Target, the flagellar protein FliT from Methylophaga sp.: MLVNKNEKLTALQQVLQMTLDMEQSTQSELWDNVLTLEQQRKVLLDKVFPIETFDAELSTLIEQIRDLNNLIEAQCSKVKGELQKELTEMNRNKRAMNAYLMP
Starting binder, the VH and VL domains of an antibody Fv: VH: QVQLVQSGGGLVQPGGSLRVSCAASGFTFDVISMDWVRQAPGKGFEWVGRSTLFFGDPTTEYAASVRGRFTISRHTSEDLLYLELNTVKTEDTAVYFCARGDPNSAPYSPLFRILDIWGQGTMVTVSS VL: DIQMTQSPSSVSASVGDRVIITCRASQGIRNRLAWYQQKPGRAPRLLIYDASNLQSGVPSRFSGRGSGTEFTLTINSLQPEDFATYYCQQGISIRLTFGGGTKVEIK

Predicted complex (target, then binder):
Amino acid sequence: MLVNKNEKLTALQQVLQMTLDMEQSTQSELWDNVLTLEQQRKVLLDKVFPIETFDAELSTLIEQIRDLNNLIEAQCSKVKGELQKELTEMNRNKRAMNAYLMP
Amino acid sequence: QVQLVQSGGGLVQPGGSLRVSCAASGFTFDVISMDWVRQAPGKGFEWVGRSTLFFGDPTTEYAASVRGRFTISRHTSEDLLYLELNTVKTEDTAVYFCARGDPNSAPYSPLFRILDIWGQGTMVTVSS
Amino acid sequence: DIQMTQSPSSVSASVGDRVIITCRASQGIRNRLAWYQQKPGRAPRLLIYDASNLQSGVPSRFSGRGSGTEFTLTINSLQPEDFATYYCQQGISIRLTFGGGTKVEIK
Repeated sequence: MLVNKNEKLTALQQVLQMTLDMEQSTQSELWDNVLTLEQQRKVLLDKVFPIETFDAELSTLIEQIRDLNNLIEAQCSKVKGELQKELTEMNRNKRAMNAYLMP
Repeated sequence: QVQLVQSGGGLVQPGGSLRVSCAASGFTFDVISMDWVRQAPGKGFEWVGRSTLFFGDPTTEYAASVRGRFTISRHTSEDLLYLELNTVKTEDTAVYFCARGDPNSAPYSPLFRILDIWGQGTMVTVSS
Repeated sequence: DIQMTQSPSSVSASVGDRVIITCRASQGIRNRLAWYQQKPGRAPRLLIYDASNLQSGVPSRFSGRGSGTEFTLTINSLQPEDFATYYCQQGISIRLTFGGGTKVEIK
């Protein structure tokens, strides 16, 4: 866990850049980037929180990250419907292939 | 001065294990990503995996062809990067390179990786 | 994965020739492309980063162009030390991918 403000500030700046990269990757349909960055971002966020004392600089970064999260969530929700169609078709094909290939 | 010096490697039987080491110096490990890339004899390059440090804590990503068999690890106090090859197959025969991305070309992004410093390579031969 | 396609696979050329190598990505990668030179038995050497930026210590006869999906490496006035294999590499994805290589041989 990070103990001083400057380390937390640096970690949140990194999280912000990773979140911007996630947003860009969503637009470019690079879904593996989004998943990997989310996992990596969580590692940093686990080191930053909890934050015991109010600080305006930290709060500003957190608000920026939250706003980008909302944008990413909206973009992923649009794809979720299309992804669900693909998953349904993949599950049908996977079941057929598994029945044919029976280990 | 940034340097990557590799050691280890050699001959190993299918199903066996081997470790390749990469000694890094001259740069800070706080958010630095280090990659393993391999080149089979007479062939092009295949990315193997990446270790990324976040304030001393590593995360790893692997190519599908090696996931579950290879492990990337670090000895942070010694600036060492390891690649452990387990349950090896003949198709794992290659020269293995460690590499680092250019710190000036997207300093906070784990994406935009352009490998500016490479180790000298370590030959791993998987043969019965 | 983002597929990187190089052409030609090899080229025979003489000292002083101009050589052009092409790299195509299967989807847009903006300018996140590197070019490497590799001589037999050696580690690759970074020549060009971000599609067009010359790495320090690389001769000015090397240049790169392109963005999006289409990229070129040009060697103006080929020198004896330039006979090598050249590779492109995209860096926009977590999982790096490389072109198949272009071998530049003496004619």

Residues are numbered sequentially along each chain, not by an antibody scheme. Every structure and every ranking described here is computed, and nothing has been measured, so whether any of these designs binds FliT is unknown.

The site on FliT is mostly helical, with Leu2 and Leu30 contributed by loops. It mixes greasy residues (Leu2, Ala11, Met18, Leu30, Leu37, Val43, Leu44) with many glutamines, two acids that matter below (Asp21 and Asp32) and one base (Lys47).

In the starting model, VH Phe54 and Phe55 in CDR-H2 cover the greasy patch around the target's Met18, Ala11 and Leu44, while VH Asp57 forms a salt bridge with Lys47. CDR-H3 lies along Gln14, Gln17, Asp21 and Leu37. From VL, Arg30 reaches Gln24, Ile92 sits against Leu30, and Arg95 pairs with Asp32. This design is the first current lead.

### Variant 1: CDR-H2, CDR-H3 and CDR-L3

The substitutions are VH p.Thr52Ser + p.Pro110Val + p.Leu111Glu and VL p.Ser93Asn. Together they are predicted to be strongly deleterious, and the current lead stays. VH Leu111 lies against the target's Asp21, Asn33 and Leu37, and Pro110 against Met18 and Leu37; Thr52 and Ser93 make only marginal contact. None of the four new side chains is placed reliably. Putting a charged glutamate where a greasy leucine sat is a plausible contributor, but the set cannot be separated.

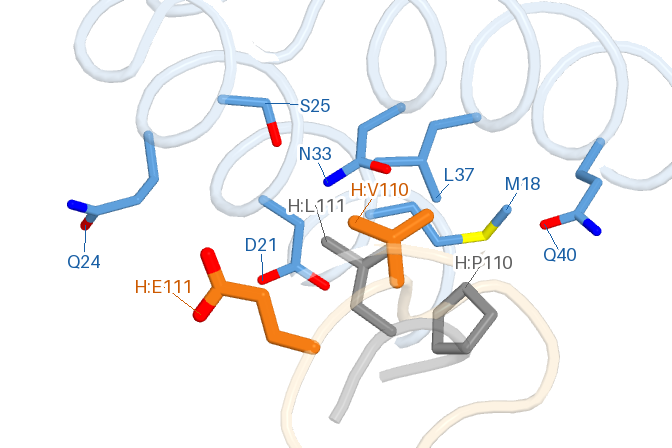
VH p.Pro110Val and p.Leu111Glu laid onto the earlier design's pose, near the target's Met18, Asp21, Asn33 and Leu37; old side chains are gray, new ones orange and target residues blue. Throughout, dashed lines are the polar contacts of just the one model drawn; the text counts only contacts that most of the models share.

### Variant 2: CDR-H3, position 111

VH p.Leu111Phe is tested alone, and it ranks far lower than the current lead, which is kept. Leu111 touches the target's Asp21, Asn33 and Leu37; the model gives no trustworthy position for the phenylalanine. Since both residues are hydrophobic, the likelier problem is the larger aromatic ring, which may not fit the space leucine fills.

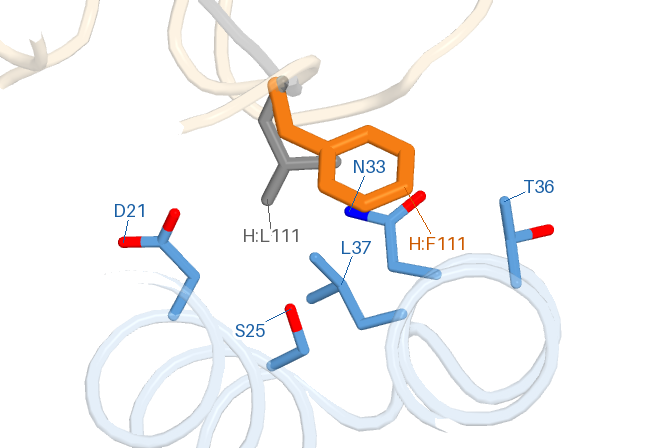
VH p.Leu111Phe beside the target's Asp21, Asn33 and Leu37.

### Variant 3: CDR-H3, position 108

Here the only substitution is VH p.Tyr108Phe. It is predicted to weaken binding greatly, so the current lead is unchanged. Tyr108 rests against the target's Gln14 and Gln17, and the replacement has no dependable pose. The two side chains differ only by a hydroxyl group, which suggests that some polarity is useful next to these glutamines.

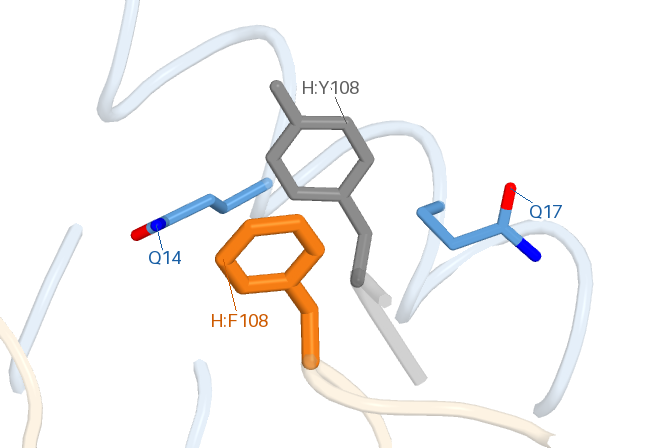
VH p.Tyr108Phe beside the target's Gln14 and Gln17.

### Variant 4: CDR-H2, position 55

VH p.Phe55Ile is predicted to impair binding, though less severely than the previous substitutions, and is not carried forward. Phe55 spans the target's Leu2, Thr10, Ala11, Leu44 and Lys47. Ile55 keeps Thr10 and Ala11, adds Glu7 and gains a hydrogen bond from its own backbone to Gln14, but loses Leu2, Leu44 and Lys47. The smaller, non-aromatic side chain probably covers too little of the patch.

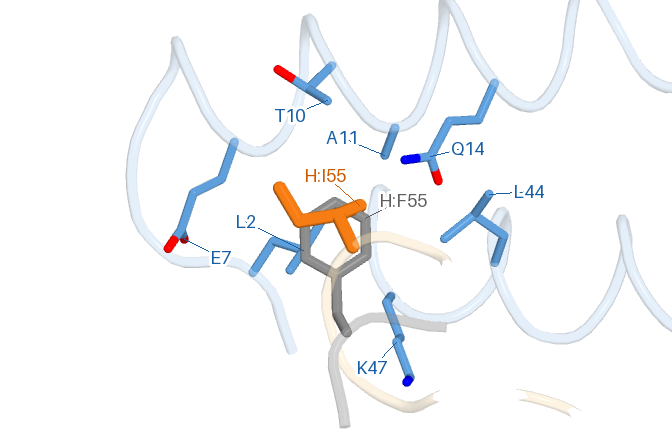
VH p.Phe55Ile among the target's Leu2, Glu7, Thr10, Ala11, Gln14, Leu44 and Lys47.

### Variant 5: CDR-H2 and CDR-H3

Four VH substitutions are combined: p.Phe54Glu + p.Asp57Lys + p.Thr59Met + p.Leu111Lys. The prediction is strongly deleterious, and the current lead remains. Phe54 covers the target's Met18, Gln40, Val43 and Leu44, Asp57 pairs with Lys47, and Thr59 grazes Gln40 and Val43. All four replacements lack a reliable placement. Lysine at 57 would set like charges against Lys47, a likely penalty, although its share of the loss is unknown.

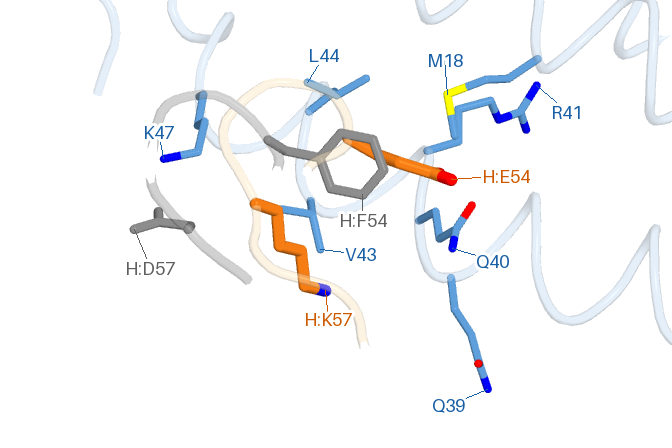
VH p.Phe54Glu and p.Asp57Lys laid onto the earlier design's pose, near the target's Met18, Gln40, Val43, Leu44 and Lys47.

### Variant 6: CDR-H3, position 108

Position 108 is revisited with VH p.Tyr108Trp, which ranks far below the current lead and is dropped. Tyrosine's contacts with the target's Gln14 and Gln17 have no confident counterpart in the new model. Tryptophan is bulkier and more hydrophobic than tyrosine, and either property could be unwelcome beside two glutamines.

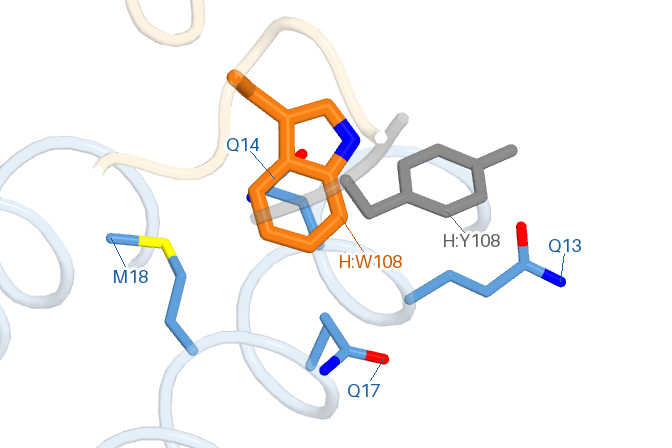
VH p.Tyr108Trp laid onto the earlier design's pose, near the target's Gln13, Gln14, Gln17 and Met18.

### Variant 7: CDR-L3, position 92

With VL p.Ile92Asp, binding is predicted to be much weaker, and the current lead holds its place. Ile92 sits against the target's Leu30, and its backbone hydrogen-bonds to Asn33. The aspartate cannot be positioned with confidence. A charged side chain is a poor partner for a leucine, which probably accounts for much of the loss.

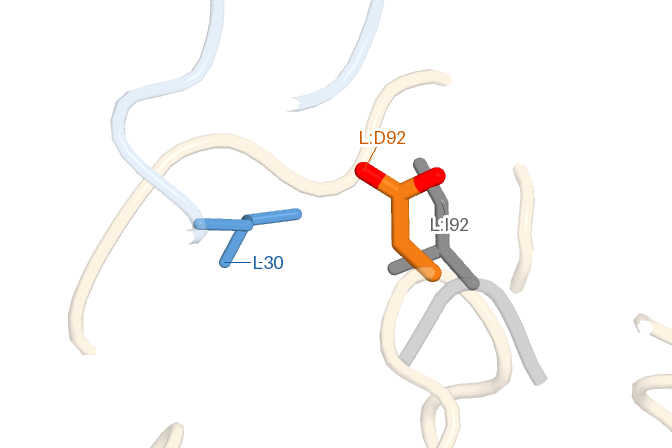
VL p.Ile92Asp beside the target's Leu30.

### Variant 8: CDR-H2, CDR-H3 and CDR-L3

This variant joins VH p.Phe54Tyr + p.Leu111Thr to VL p.Ser93Thr + p.Arg95Tyr. It ranks lower than the current lead, by a plain rather than a large margin, and is set aside. None of the new side chains has a settled pose. Among the contacts at stake is the salt bridge between VL Arg95 and the target's Asp32, which tyrosine, lacking a positive charge, cannot replace. The result does not show which substitution matters most.

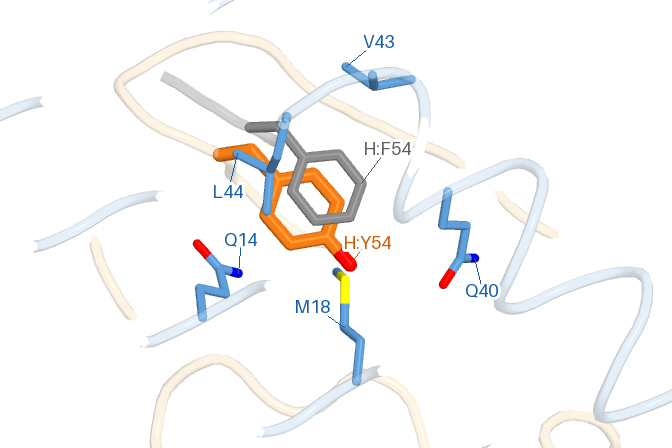
VH p.Phe54Tyr near the target's Gln14, Met18, Gln40, Val43 and Leu44.

### Variant 9: CDR-L3, position 92

VL p.Ile92Leu is predicted to be beneficial, and it becomes the current lead. Leu92 keeps both of isoleucine's contacts: packing against the target's Leu30 and a backbone hydrogen bond to Asn33. Elsewhere, VH Thr59 gains a hydrogen bond to Gln40, and VL Ile2 now touches Leu30. The direct contacts at 92 are unchanged, so the gain may come from these small adjustments around a side chain that stays greasy.

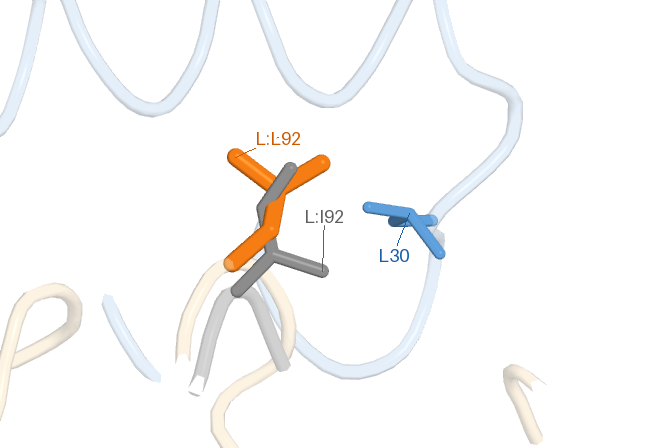
VL p.Ile92Leu beside the target's Leu30.

### Variant 10: CDR-H3, positions 108 to 112

Four VH substitutions fall close together: p.Tyr108Leu + p.Ser109Trp + p.Pro110Glu + p.Phe112His. They are predicted to impair binding severely, so Leu92 remains the current lead's only change. The residues replaced touch the target's Gln14 and Gln17 (Tyr108), Asp21 (Ser109 by hydrogen bond, Phe112 by packing), and Met18 and Leu37 (Pro110). No replacement is confidently placed. So much altered size and polarity in one loop probably disturbs it as a whole.

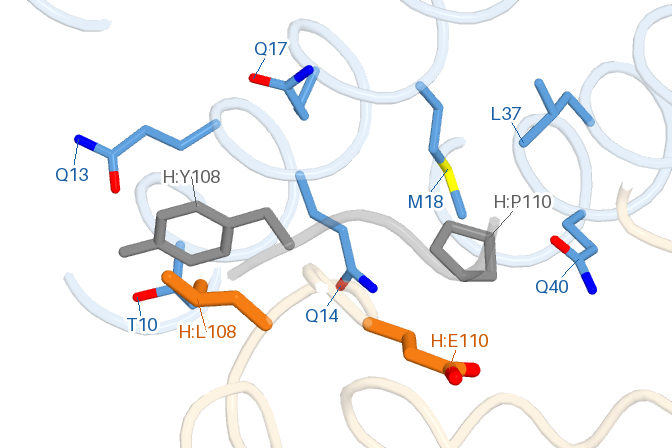
VH p.Tyr108Leu and p.Pro110Glu laid onto the earlier design's pose, near the target's Gln14, Gln17, Met18 and Leu37.

### Variant 11: CDR-L1, position 30

VL p.Arg30Tyr is predicted to be strongly deleterious, and the current lead stands. Arg30 hydrogen-bonds to the target's Gln24. Tyr30 packs against Gln24 and hydrogen-bonds to Ser28, so the local contacts do not explain the fall. Farther away, VH Phe55 loses Ala11, and VH Asp57 trades its packing on Lys47 for Val43; these shifts are only a possible clue.

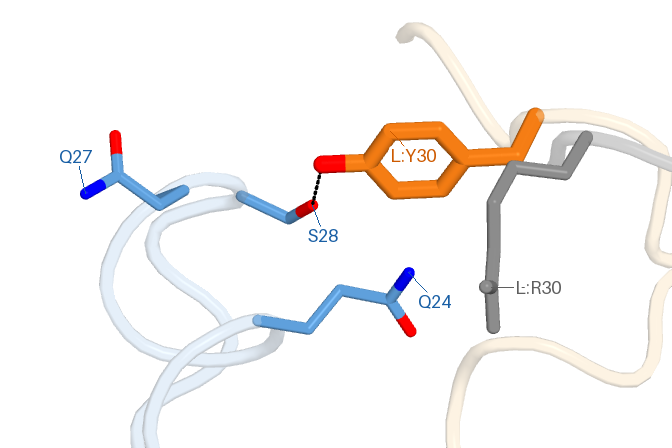
VL p.Arg30Tyr beside the target's Gln24, Gln27 and Ser28.

### Variant 12: CDR-H3, position 108

VH p.Tyr108Phe returns, now alongside VL Leu92. Again it ranks far lower, and the current lead is kept. The tyrosine still rests against the target's Gln14 and Gln17, and the phenylalanine still has no dependable pose. The repeat supports the earlier inference that losing the polar hydroxyl is costly here.

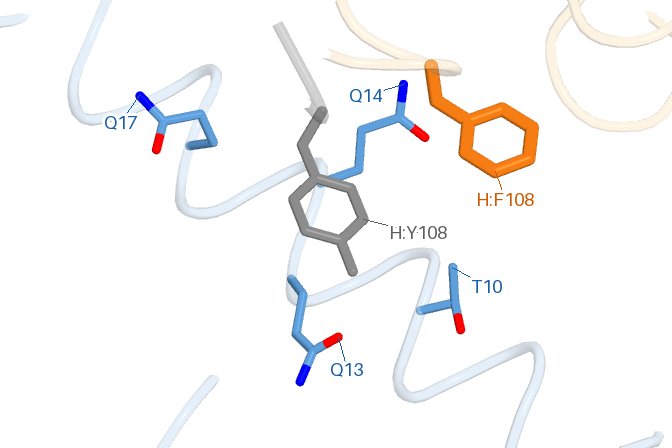
VH p.Tyr108Phe laid onto the earlier design's pose, near the target's Thr10, Gln13, Gln14 and Gln17.

### Variant 13: CDR-L3, position 91

The substitution VL p.Gly91Tyr is predicted to weaken binding, and the current lead is retained. Neither the glycine nor the tyrosine makes a lasting contact with the target, so the contacts offer no explanation. A large side chain in place of none could disturb the neighbouring loop, but that is conjecture.

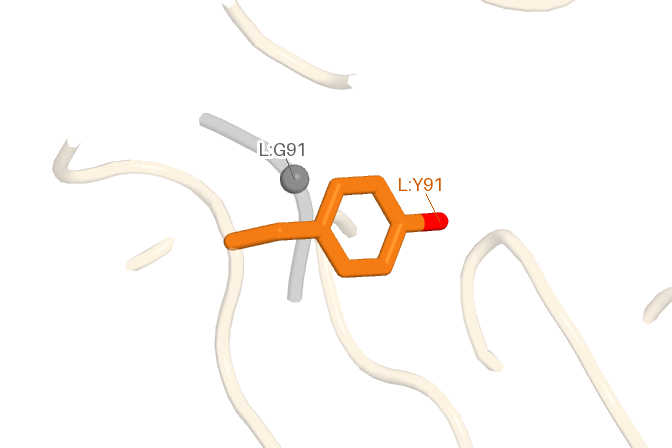
VL p.Gly91Tyr, with no target residue close enough to be drawn.

### Variant 14: CDR-H2 and CDR-H3

Four VH substitutions are made at once: p.Phe54Leu + p.Tyr108Asp + p.Leu111Ile + p.Phe112Arg. They are predicted to strengthen binding by a large margin, and the combination becomes the current lead. Leu54 keeps the target's Gln40 and Leu44, regains Val43, and gives up Gln14 and Met18. Asp108 hydrogen-bonds to Gln17 through its backbone, Ile111 moves onto Gln17, Met18 and Asp21, and Arg112 has no steady contact.

The unaltered VH Arg113 now forms a salt bridge with Asp21, and VH Val31 reaches Gln14, while Ser109 and Pro110 lose their contacts. The new charge pairing is a reasonable partial explanation, but no single substitution can claim the gain.

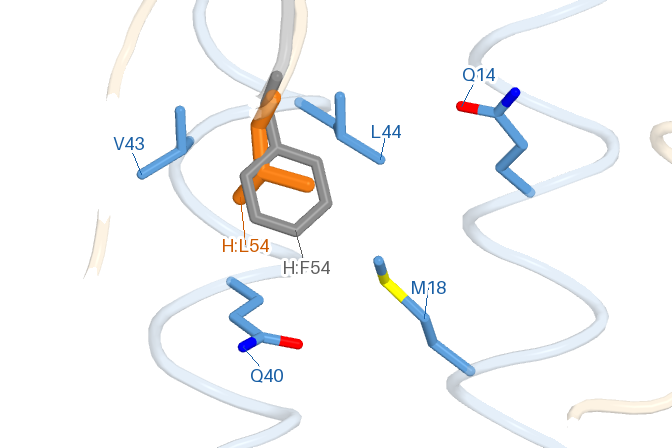
VH p.Phe54Leu among the target's Gln14, Met18, Gln40, Val43 and Leu44.

### Variant 15: CDR-H3, CDR-L1 and CDR-L3

VH p.Ser109Gly + p.Arg113Leu are combined with VL p.Arg30Lys + p.Ile94Thr. This set ranks far lower, and the current lead remains. Leu113 has no steady contact, so the salt bridge to the target's Asp21 is gone, a likely contributor. Lys30 hydrogen-bonds to Gln24, Gly109 gains a backbone hydrogen bond to Gln17, and Thr94 keeps Asn33 but loses Thr36. VH Val31 also loses Gln14.

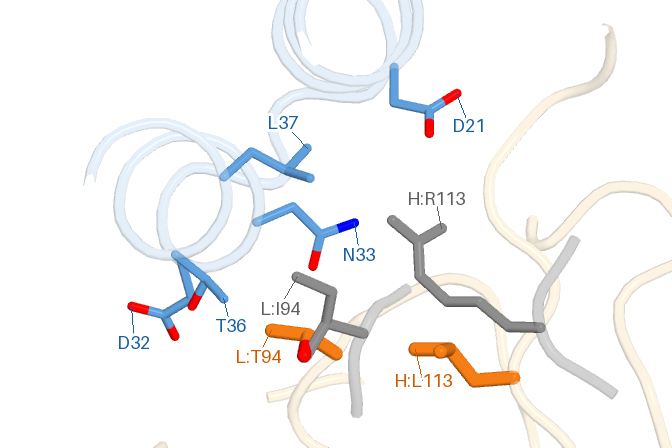
VH p.Arg113Leu and VL p.Ile94Thr near the target's Asp21, Asp32, Asn33, Thr36 and Leu37.

### Variant 16: CDR-L1, position 27

VL p.Gln27Phe is predicted to be deleterious, to a plain degree, and is not adopted. The glutamine side chain hydrogen-bonds to the backbone of the target's Ser28; the phenylalanine only packs against that residue. Exchanging a polar side chain for one that cannot make this hydrogen bond is the probable cost.

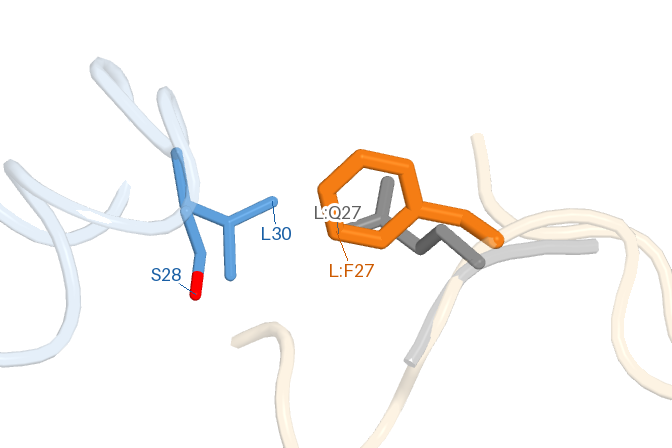
VL p.Gln27Phe beside the target's Ser28 and Leu30.

### Variant 17: CDR-H2, CDR-H3 and CDR-L3

The substitutions are VH p.Asp57Leu + p.Asn104Ser + p.Arg113Asn and VL p.Leu92Val. Binding is predicted to be greatly impaired, and the current lead is unchanged. At stake are salt bridges from Asp57 to the target's Lys47 and from Arg113 to Asp21, plus Leu92's contacts with Leu30 and Asn33; Asn104 only brushes Gln14. No new side chain is placed with confidence. Removing two charged partners at once probably hurts, though the individual effects are not resolved.

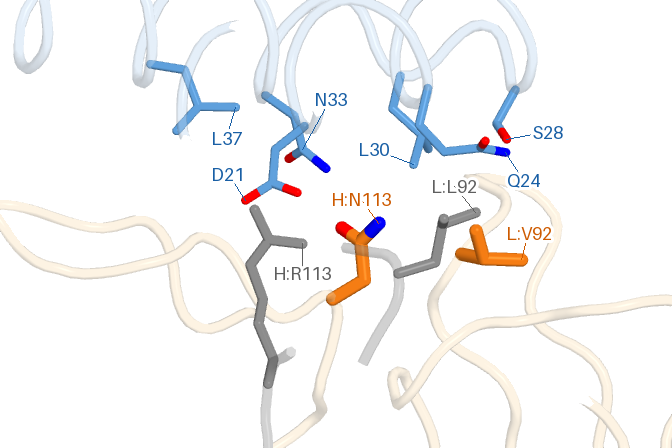
VH p.Arg113Asn and VL p.Leu92Val near the target's Asp21, Leu30, Asn33 and Leu37.

### The final design

The best-ranked design is variant 14, which also carries VL Leu92 from variant 9. It ranks far above the starting design, and its interface is modelled with confidence.

Final binder, VH and VL: VH: QVQLVQSGGGLVQPGGSLRVSCAASGFTFDVISMDWVRQAPGKGFEWVGRSTLLFGDPTTEYAASVRGRFTISRHTSEDLLYLELNTVKTEDTAVYFCARGDPNSAPDSPIRRILDIWGQGTMVTVSS VL: DIQMTQSPSSVSASVGDRVIITCRASQGIRNRLAWYQQKPGRAPRLLIYDASNLQSGVPSRFSGRGSGTEFTLTINSLQPEDFATYYCQQGLSIRLTFGGGTKVEIK

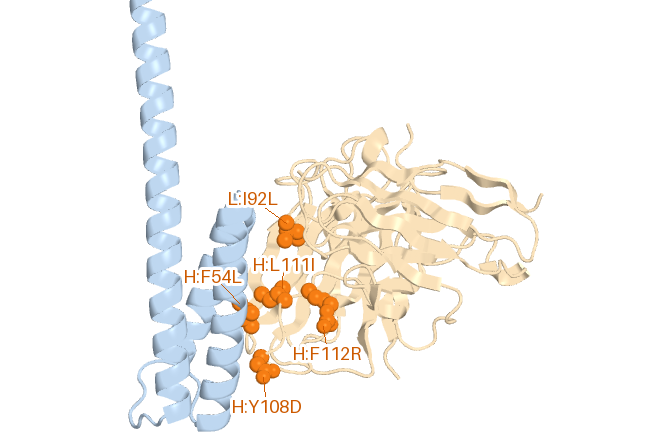
The whole modelled complex, with FliT pale blue, the binder pale orange, and the side chains that differ from the start shown as orange spheres.

### What this target wants from a binder

The predictions favor a greasy CDR-H2 tip with charge beside it. At VH 55, phenylalanine covers the patch from Leu2 to Lys47 better than isoleucine. At VH 54, leucine belongs to the best design, whereas glutamate and tyrosine appear only in losing combinations. An acid at VH 57 suits Lys47; both sets that remove it fare far worse, though never in isolation.

In CDR-H3, VH 108 faces glutamines and seems to want polarity: phenylalanine and tryptophan fail alone, leucine fails in company, and aspartate succeeds in company. VH 111 appears to favor a compact aliphatic side chain, since phenylalanine fails alone and charged or polar choices fail in combinations. A base at VH 113 can pair with Asp21, and both sets lacking it lose.

On VL, position 92 needs a greasy side chain against Leu30. Leucine is favored over isoleucine, aspartate is best avoided, and valine is tested only in a losing set. Glutamine at 27 and arginine at 30 are worth keeping, although the contacts do not explain the preference at 30. Arginine at 95 matches Asp32, but its value is not isolated. Glycine at 91 is also better left alone.